The target is a helix-hairpin-helix domain-containing protein from an Ignavibacteria bacterium, and the sequence used here may be just one domain of it. The site runs from an extended stretch with exposed hydrophobic side chains, across an acidic patch, to a glycine-rich hairpin and some nearby lysines.

Target sequence: MAASEDSLKSLKVIPAEDTNTELVFEVIDINTASKEQLTGLPGVGESTAEKIISYRNNNKFRKAEDIMNVKGIGKKKFGKMKNFIKTE

The binder is a nanobody with this starting sequence: QVQLVESGGGSVQAGGSLRLSCAASGSISNIRIMGWYRQAPGKQRELVAAISFLGSTKYADFVKGRFTISRDNAKNTVYLQMNSLKPEDTAVYYCKAIGSTDDPDYDNYYYWGQGTQVTVSS

This is the structural model for those sequences.
């Protein structure tokens, strides 16, 4: 019989919470999404969503990677959000 | 900073229904995903259902159309309508919320409720 589930789960669940890839729901068009839709992206709060909108007012995103032109979105954040964004 | 409070658990006969609720309070801006997990004695905690801010849903295979997750964004509340309950559904049901953040050191914040017991008698 396996060790107590509560013991194993409390030790692993909190630090390993990010392993659940089945939580990919929506793909958001970063050229048209509202501020509220943008805050649905990992690593994007209200401030970052405003920066995305400000950037795209003057610069169309041609491909998903172009979101890294927004200050505060580097390679690490892009890697976390890439499955949730599109440019159509 | 975010507290999750589950309600609606209890005891029911097999074939019956229950509706679970989970209300988020505190500093609750930018909750991306809310969902339900369950843990039966001697088993690992498992996903039951999850719903995004935009209303997209995912269900575990064992749900088989018996449960419906829904969300009221104005109230920051998620619901789980549980129909056709079976003894195998007996577990503690936990609410989970995933919040986004501008913090460069974190992608998400994770919050768990304390759980509500669901008991299904044969």
């Amino acid at each position: 019989m396996a060790a107590s589930e509560d013991s194993l789960k409390s030790l692993k669940v909190i630090p390993a919470e990010d392993t659940n890839t089945e939580l990919v729901f929506e793909v958001i068009d970063i050229n048209t999404a509202s501020k509220e839709q943008l805050t649905g992206l990992p690593g994007v709060g209200e401030s970052t969503a405003e920066k995305i909108i400000s950037y795209r007012n003057n610069n169309k995103f041609r491909k998903a990677e172009d979101i890294m032109n927004v200050k505060g979105i580097g390679k690490k954040k892009f890697g976390k959000m890439k499955n949730f964004i599109k440019t159509e | 900073q975010v507290q999750l409070v589950e309600s609606g658990g209890g005891s029911v006969q097999a074939g019956g229904s229950l509706r679970l609720s989970c209300a988020a309070s505190g500093s609750i801006s930018n909750i991306r995903i809310m969902g339900w997990y369950r843990q039966a004695p001697g088993k690992q905690r498992e996903l039951v259902a999850a719903i995004s801010f935009l209303g997209s849903t995912k269900y575990a295979d064992f749900v088989k159309g018996r449960f419906t997750i829904s969300r009221d964004n104005a109230k920051n509340t998620v619901y789980l309508q549980m129909n056709s309950l079976k003894p195998e559904d007996t577990a503690v049901y936990y609410c989970k919320a995933i919040g986004s953040t501008d913090d460069p050191d974190y992608d998400n914040y994770y919050y768990w409720g304390q759980g509500t017991q669901v008991t299904v008698s044969s």

All structures and outcomes here are computed predictions, and no binding has been measured. Numbering is sequential along each chain and follows no antibody scheme.

At the start, the binder's CDR2 lies over target Phe25 and Glu26, while CDR1 and CDR3 meet the target's hairpin, around Gly40 to Gly45. Every edit is made on the template, meaning the best binder so far, and is carried forward only if the new design improves on it.

## Design 1

Serine 56 goes to isoleucine and asparagine 108 to leucine. Ser56, in CDR2, lies against target Phe25 and hydrogen-bonds to Glu26, while Asn108, in CDR3, grazes target Pro42. The pair is disfavored by the calculation, and no reliable pose emerges. Losing the serine's hydrogen bond may contribute, but the two edits can't be separated.

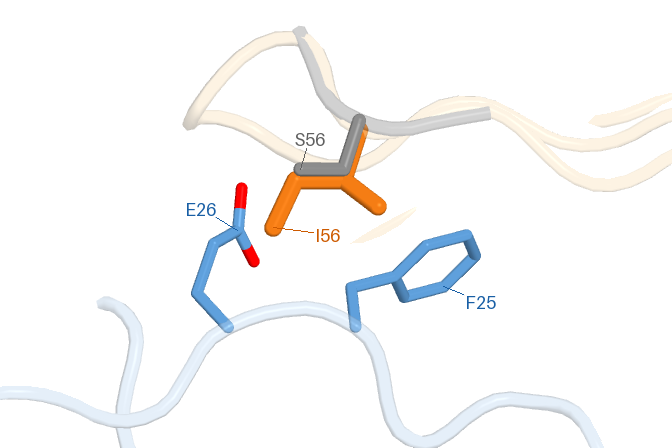
Serine 56 to isoleucine beside target Phe25 and Glu26, with the old side chain gray, the new one orange and target residues blue. The close-ups each come from a single predicted structure, whose polar contacts are dashed; some don't hold up in repeat predictions, and the text doesn't count them.

## Design 2

In CDR3, serine 100, which lightly brushes target Thr39, Leu41 and Val44, changes to leucine. This design is expected to be a weaker binder and can't be placed with confidence. There is probably too little room for leucine so close to the hairpin.

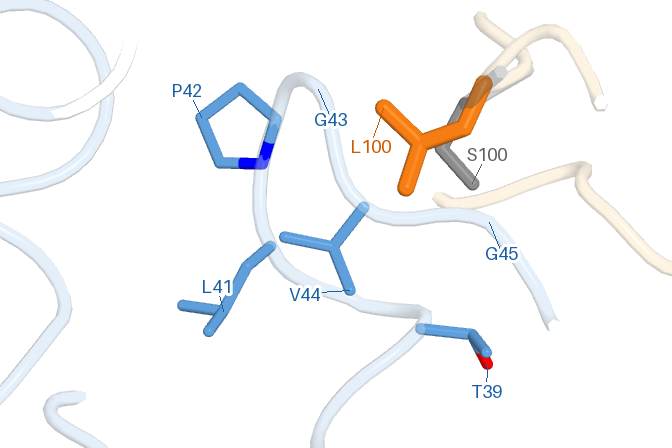
Serine 100 to leucine, with target Thr39 and Leu41 through Gly45.

## Design 3

CDR2 takes two edits, serine 52 to asparagine and leucine 54 to arginine. Ser52 touches target Phe25 and hydrogen-bonds to Glu26, and Leu54 rests on target Glu26 and Gln37. By the model, the result is more likely to bind, and it becomes the template.

Asn52 keeps only the Phe25 contact, while Arg54 forms a salt bridge with Glu26 and still lies along Gln37. The pose shifts, moving binder Arg32 from target Gly40 and Pro42 to a hydrogen bond with Thr39, and bringing binder Phe53 against target Gln37. Pairing a carboxylate with a positive charge is the plausible gain, though neither edit is tested alone.

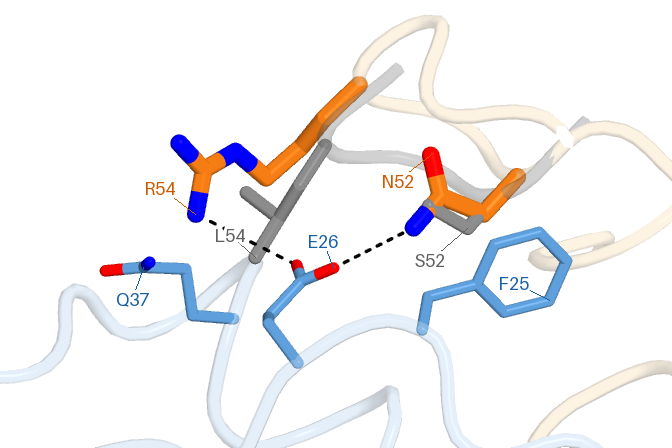
Serine 52 to asparagine and leucine 54 to arginine, with target Phe25, Glu26 and Gln37.

## Design 4

Asparagine 52 goes to methionine and lysine 58 to valine. Both touch target Phe25, and the lysine also contacts target Val24, hydrogen-bonding to its backbone. The calculation strongly disfavors this design and finds no convincing pose. Valine can't supply that bond, and methionine may crowd the phenyl ring.

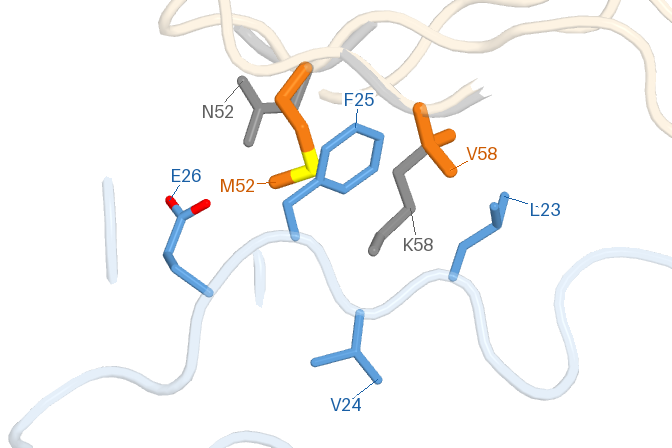
Asparagine 52 to methionine and lysine 58 to valine, with target Leu23 through Glu26.

## Design 5

In CDR3, aspartate 102 changes to asparagine and aspartate 107 to tyrosine. Asp102 hydrogen-bonds to the target backbone from Gly45 to Thr48 and to the Thr48 side chain. Asp107 makes a backbone bond with target Gly43 and a salt bridge with Lys80.

A much weaker binder is expected, with no dependable pose. Asp102 appears to cap the start of a target helix, where free backbone NH groups suit a carboxylate better than a neutral amide. The tyrosine may share the blame.

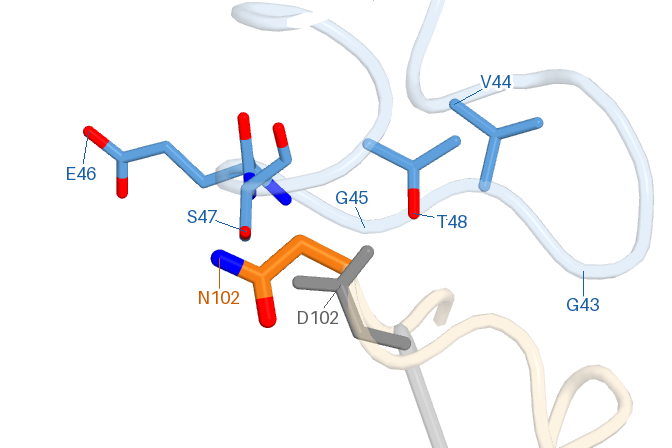
Aspartate 102 to asparagine, with target Gly43 through Thr48.

## Design 6

The only edit is asparagine 52 to isoleucine, at a position resting on target Phe25. The design is less likely to bind, by the model, and its placement is uncertain. Despite the aromatic neighbor, a branched hydrophobic side chain seems to fit less well than a small polar one.

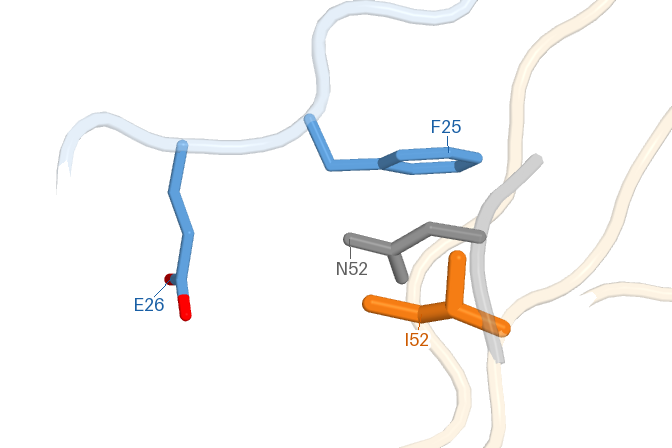
Asparagine 52 to isoleucine, with target Phe25 and Glu26.

## Design 7

Aspartate 103, a CDR3 residue with no consistent target contact, changes to glutamine. The edit is disfavored by the calculation, leaving the pose unresolved. Contacts don't explain this, though the aspartate might help shape the loop.

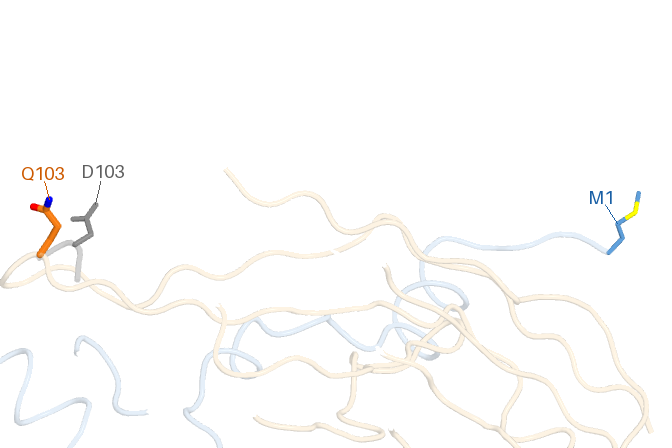
Aspartate 103 to glutamine, with target Met1.

## Design 8

Arginine 54 and threonine 101 both go to serine. Arg54 pairs with target Glu26 and touches Gln37, while Thr101 shares a backbone hydrogen bond with target Gly45. This is expected to be a weaker binder, and it lacks a trustworthy pose. Serine could keep the backbone bond, so the missing salt bridge is the likelier cause.

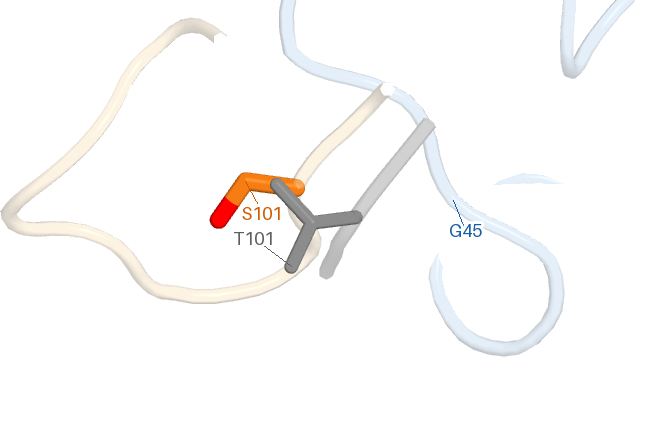
Threonine 101 to serine, with target Gly45.

## Design 9

Serine 56, which in this template touches only target Phe25, changes to methionine. The calculation favors the edit, and it is carried forward. Met56 lies across both Phe25 and Glu26, and a shift in pose brings binder Tyr106 onto target Val13. A flexible, unbranched chain probably covers this surface in a way that the stiffer isoleucine of design 1 may not.

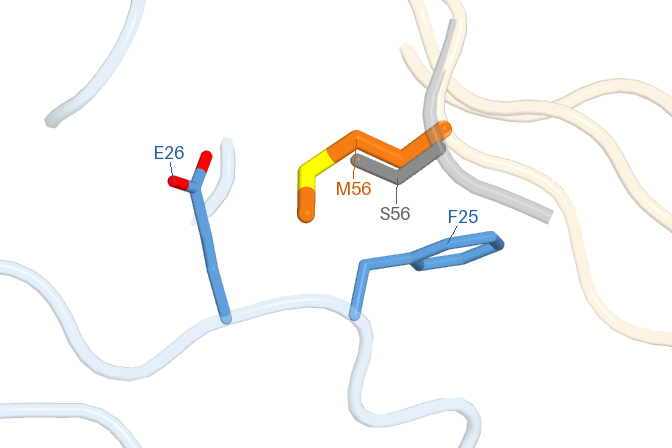
Serine 56 to methionine, with target Phe25 and Glu26.

## Design 10

Phenylalanine 53 goes to leucine and tyrosine 106 to histidine. Phe53 sits against target Glu36 and Gln37, and Tyr106 covers target Val13, Ile14 and Pro15. By the model, binding is less likely.

Leu53 only skims Glu36, and His106 leaves its patch for a faint contact with target Gly43. In the shifted pose, binder Lys58 reaches target Leu23 and binder Lys96 pairs with target Asp18, but binder Ser100 comes off target Thr39. Both smaller side chains presumably bury less surface.

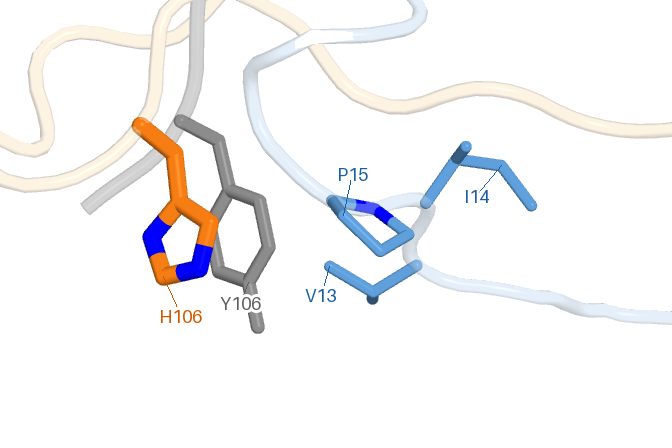
Tyrosine 106 to histidine, with target Val13, Ile14 and Pro15.

## Design 11

The edits are asparagine 52 to alanine and tyrosine 109 to tryptophan, at positions touching target Phe25 and Val13 respectively. The design is heavily disfavored by the calculation, with no clear docking. Alanine may offer too little contact, or tryptophan too much bulk.

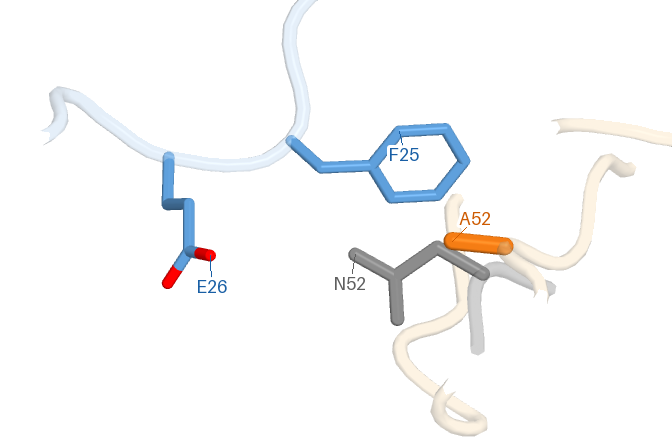
Asparagine 52 to alanine, with target Phe25 and Glu26.

## Design 12

Arginine 32 changes to glutamine and aspartate 102 to glycine. Arg32, in CDR1, hydrogen-bonds to target Thr39, and Asp102 holds the target backbone from Gly45 to Thr48. The model makes this design far less likely to bind and can't settle on a pose. Glycine removes the capping carboxylate and may loosen the loop. That reading agrees with design 5, although a second edit again clouds it.

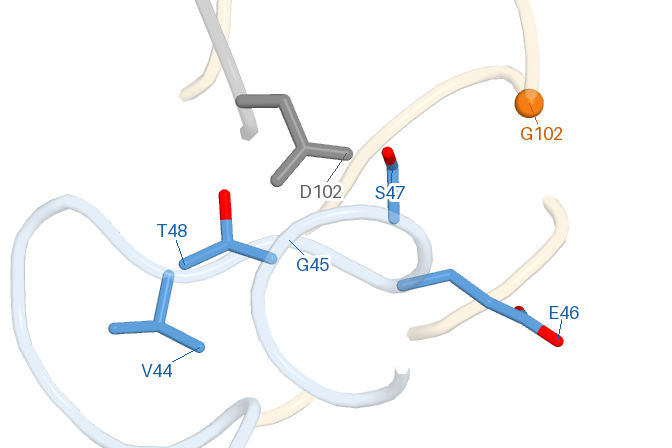
Aspartate 102 to glycine, with target Val44 through Thr48.

## Design 13

Serine 100 goes to aspartate and aspartate 107 to glutamate. Ser100 now rests on target Thr39, and Asp107 still bonds to target Gly43 and Lys80. The result is expected to be a much weaker binder.

Asp100 just brushes target Gly43 and Val44. Glu107 touches Lys80 but has neither the salt bridge nor the backbone bond. As the pose moves, binder Arg32 loses target Thr39 and binder Thr101 loses target Gly45. A new charge beside the hairpin, a longer side chain at 107, or both may push CDR3 out of register.

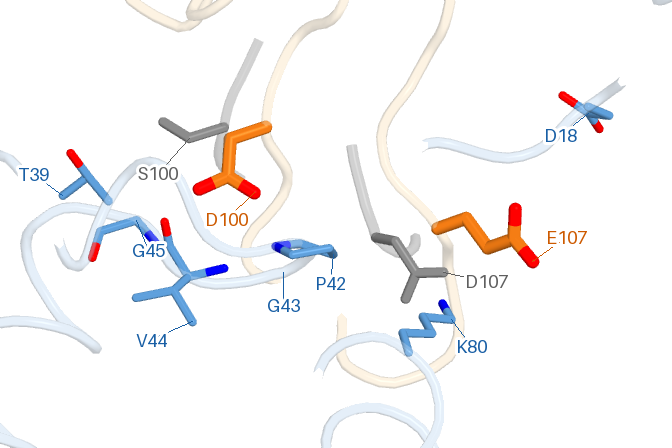
Serine 100 to aspartate and aspartate 107 to glutamate, with target Thr39, Pro42 through Gly45, and Lys80.

## Design 14

Aspartate 107 changes to phenylalanine and asparagine 108 to tryptophan. Asp107 bonds to target Gly43 and Lys80, whereas Asn108 hardly reaches target Ile14 and Pro42. This design is expected to be a stronger binder and takes over as the template.

Phe107 keeps the backbone bond and trades the salt bridge for contact with target Lys76, Lys77 and Lys80. Trp108 covers target Gly40, Leu41 and Pro42. The pose adjusts, adding a backbone bond from binder Thr101 to target Val44, and binder Phe53 and Lys58 reach target Gly40 and Leu23 respectively. Aromatic rings suit both the long aliphatic stems of lysines and the exposed backbone around glycine, so either edit could be contributing.

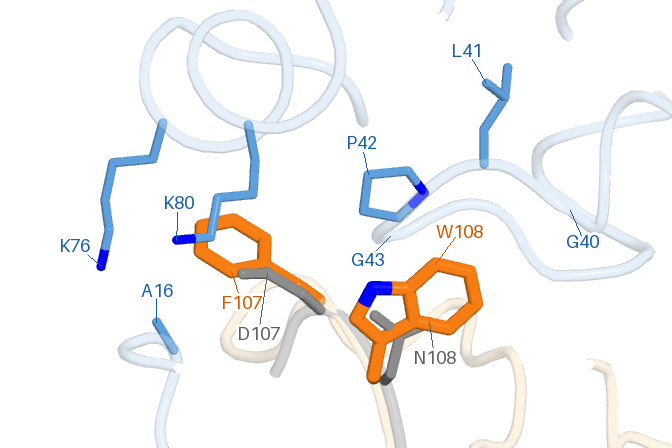
Aspartate 107 to phenylalanine and asparagine 108 to tryptophan, with target Gly40 through Gly43, Lys76 and Lys80.

## Design 15

Phenylalanine 53, now against target Glu36 and Gly40, goes to isoleucine. The calculation disfavors it. Ile53 retains only Glu36, and the binder shifts, picking up target Leu8, Glu22 and Leu23 while its Tyr106 leaves target Val13. As with leucine earlier, an aliphatic side chain seems to lack the ring's reach.

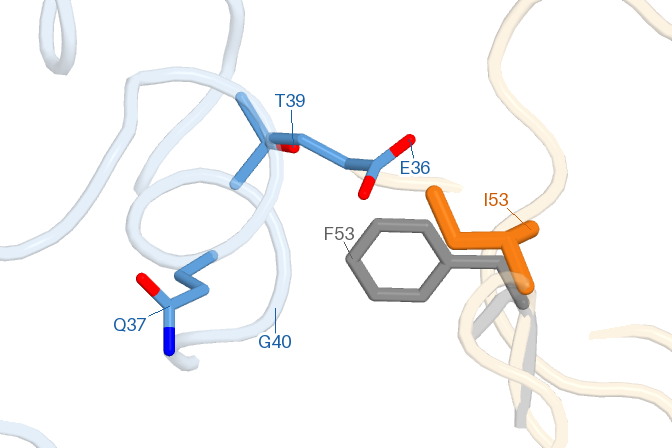
Phenylalanine 53 to isoleucine, with target Glu36, Gln37, Thr39 and Gly40.

## Design 16

Lysine 58 changes to alanine and tyrosine 110 to glutamate. Lys58 lies on target Leu23 and Phe25 and bonds to the Val24 backbone, and Tyr110 touches target Ile14. The design is less likely to bind, by the model. In an altered pose, Ala58 keeps only Phe25 and Glu110 finds no lasting partner. Both edits give up hydrophobic contact, which probably adds to the cost of the lost hydrogen bond.

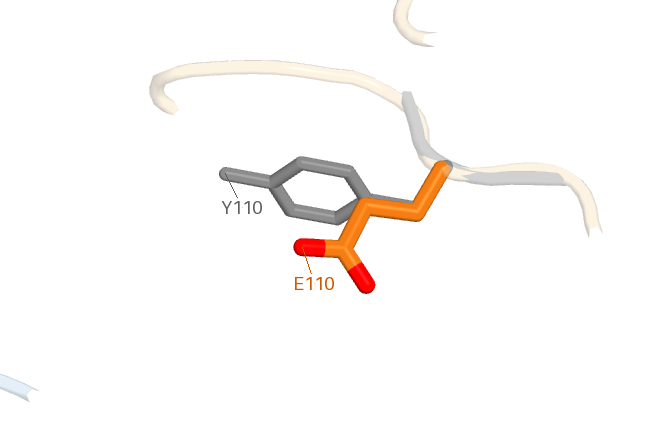
Tyrosine 110 to glutamate, with no target residue near enough to draw.

## Design 17

Isoleucine 98, in CDR3 and in only glancing contact with target Leu23, goes to leucine. A far weaker binder is expected, and no credible pose is found. So slight a contact doesn't explain the loss. Perhaps isoleucine's beta branch braces the base of the loop.

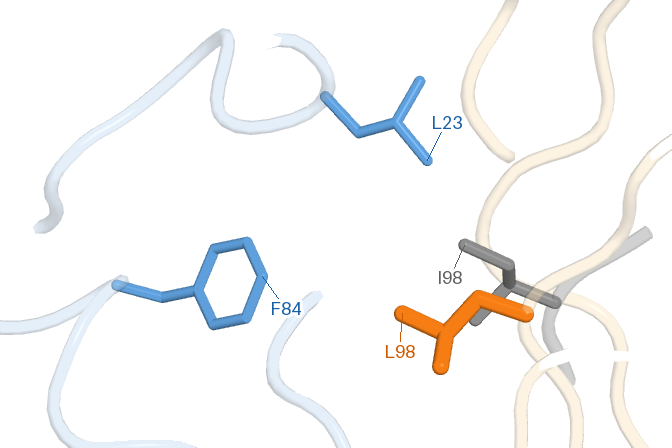
Isoleucine 98 to leucine, with target Leu23 and Phe84.

## Design 18

Arginine 54 goes to tyrosine and proline 104 to glutamate. Arg54 pairs with target Glu26 and lies along Gln37, and Pro104 grazes target Lys77. The calculation strongly disfavors the combination, leaving its placement in doubt. As in design 8, the charge facing Glu26 is gone, and removing proline may also make CDR3 floppier.

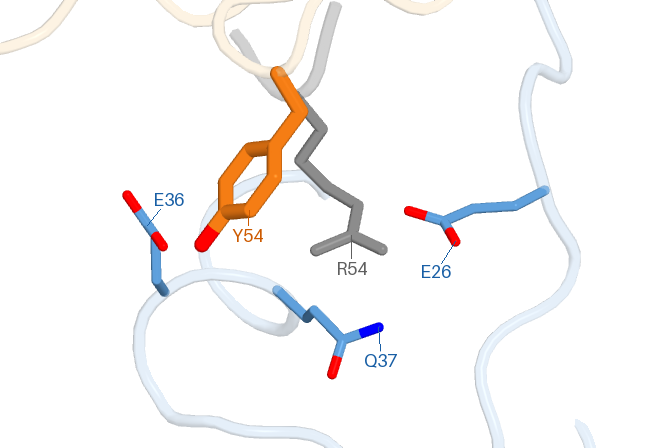
Arginine 54 to tyrosine, with target Glu26, Glu36 and Gln37.

## Design 19

Threonine 101 changes to serine and phenylalanine 107 back to aspartate. Thr101 makes backbone bonds with target Val44 and Gly45, while Phe107 bonds to target Gly43 and lies on Lys76, Lys77 and Lys80. By the model, this design is less likely to bind.

The backbone bonds survive, and Asp107 touches target Pro42 and regains the Lys80 salt bridge. However, it loses Lys76 and Lys77, and binder Tyr106 and Tyr110 come off target Val13 and Ile14. The ring seems worth more than the charge, though the serine may also matter.

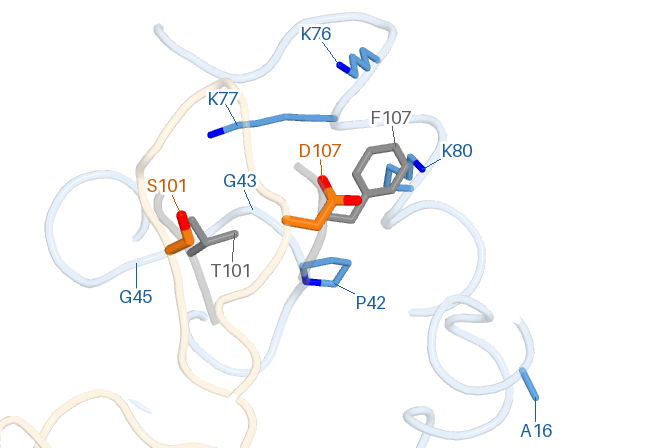
Threonine 101 to serine and phenylalanine 107 to aspartate, with target Pro42, Gly43, Gly45, Lys76, Lys77 and Lys80.

## What the target asks of a binder

The best overall is design 14, which differs from the start by Asn52, Arg54, Met56, Phe107 and Trp108. It is expected to be a much stronger binder than the starting nanobody, and its interface is predicted with moderate confidence.

Final sequence: QVQLVESGGGSVQAGGSLRLSCAASGSISNIRIMGWYRQAPGKQRELVAAINFRGMTKYADFVKGRFTISRDNAKNTVYLQMNSLKPEDTAVYYCKAIGSTDDPDYFWYYYWGQGTQVTVSS

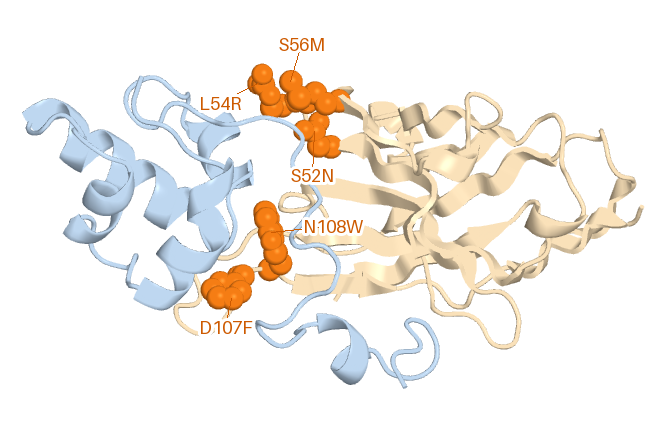
The final complex, with the target pale blue, the binder pale orange and side chains that differ from the start as orange spheres.

In CDR2, the predictions favor surrounding target Phe25 with a small polar residue at 52, a flexible methionine at 56 and a lysine at 58 that can reach the target backbone. They also favor an aromatic ring at 53 and a positive charge at 54, opposite target Glu26.

In CDR3, they favor backbone pairing with the hairpin through positions 101 and 107, and an aspartate at 102 to cap the adjoining target helix. Aromatic side chains at 107 and 108 cover the target's lysines and hairpin, and tyrosines at 106, 109 and 110 cover target Val13 and Ile14. Many of these preferences rest on paired edits, so they are tentative.

The clearest things to avoid, each disfavored on its own, are isoleucine at 52 or 53, leucine at 98 or 100, and glutamine at 103. Those three CDR3 positions have little or no target contact when edited, so a residue that seems idle at the interface is not necessarily free to change.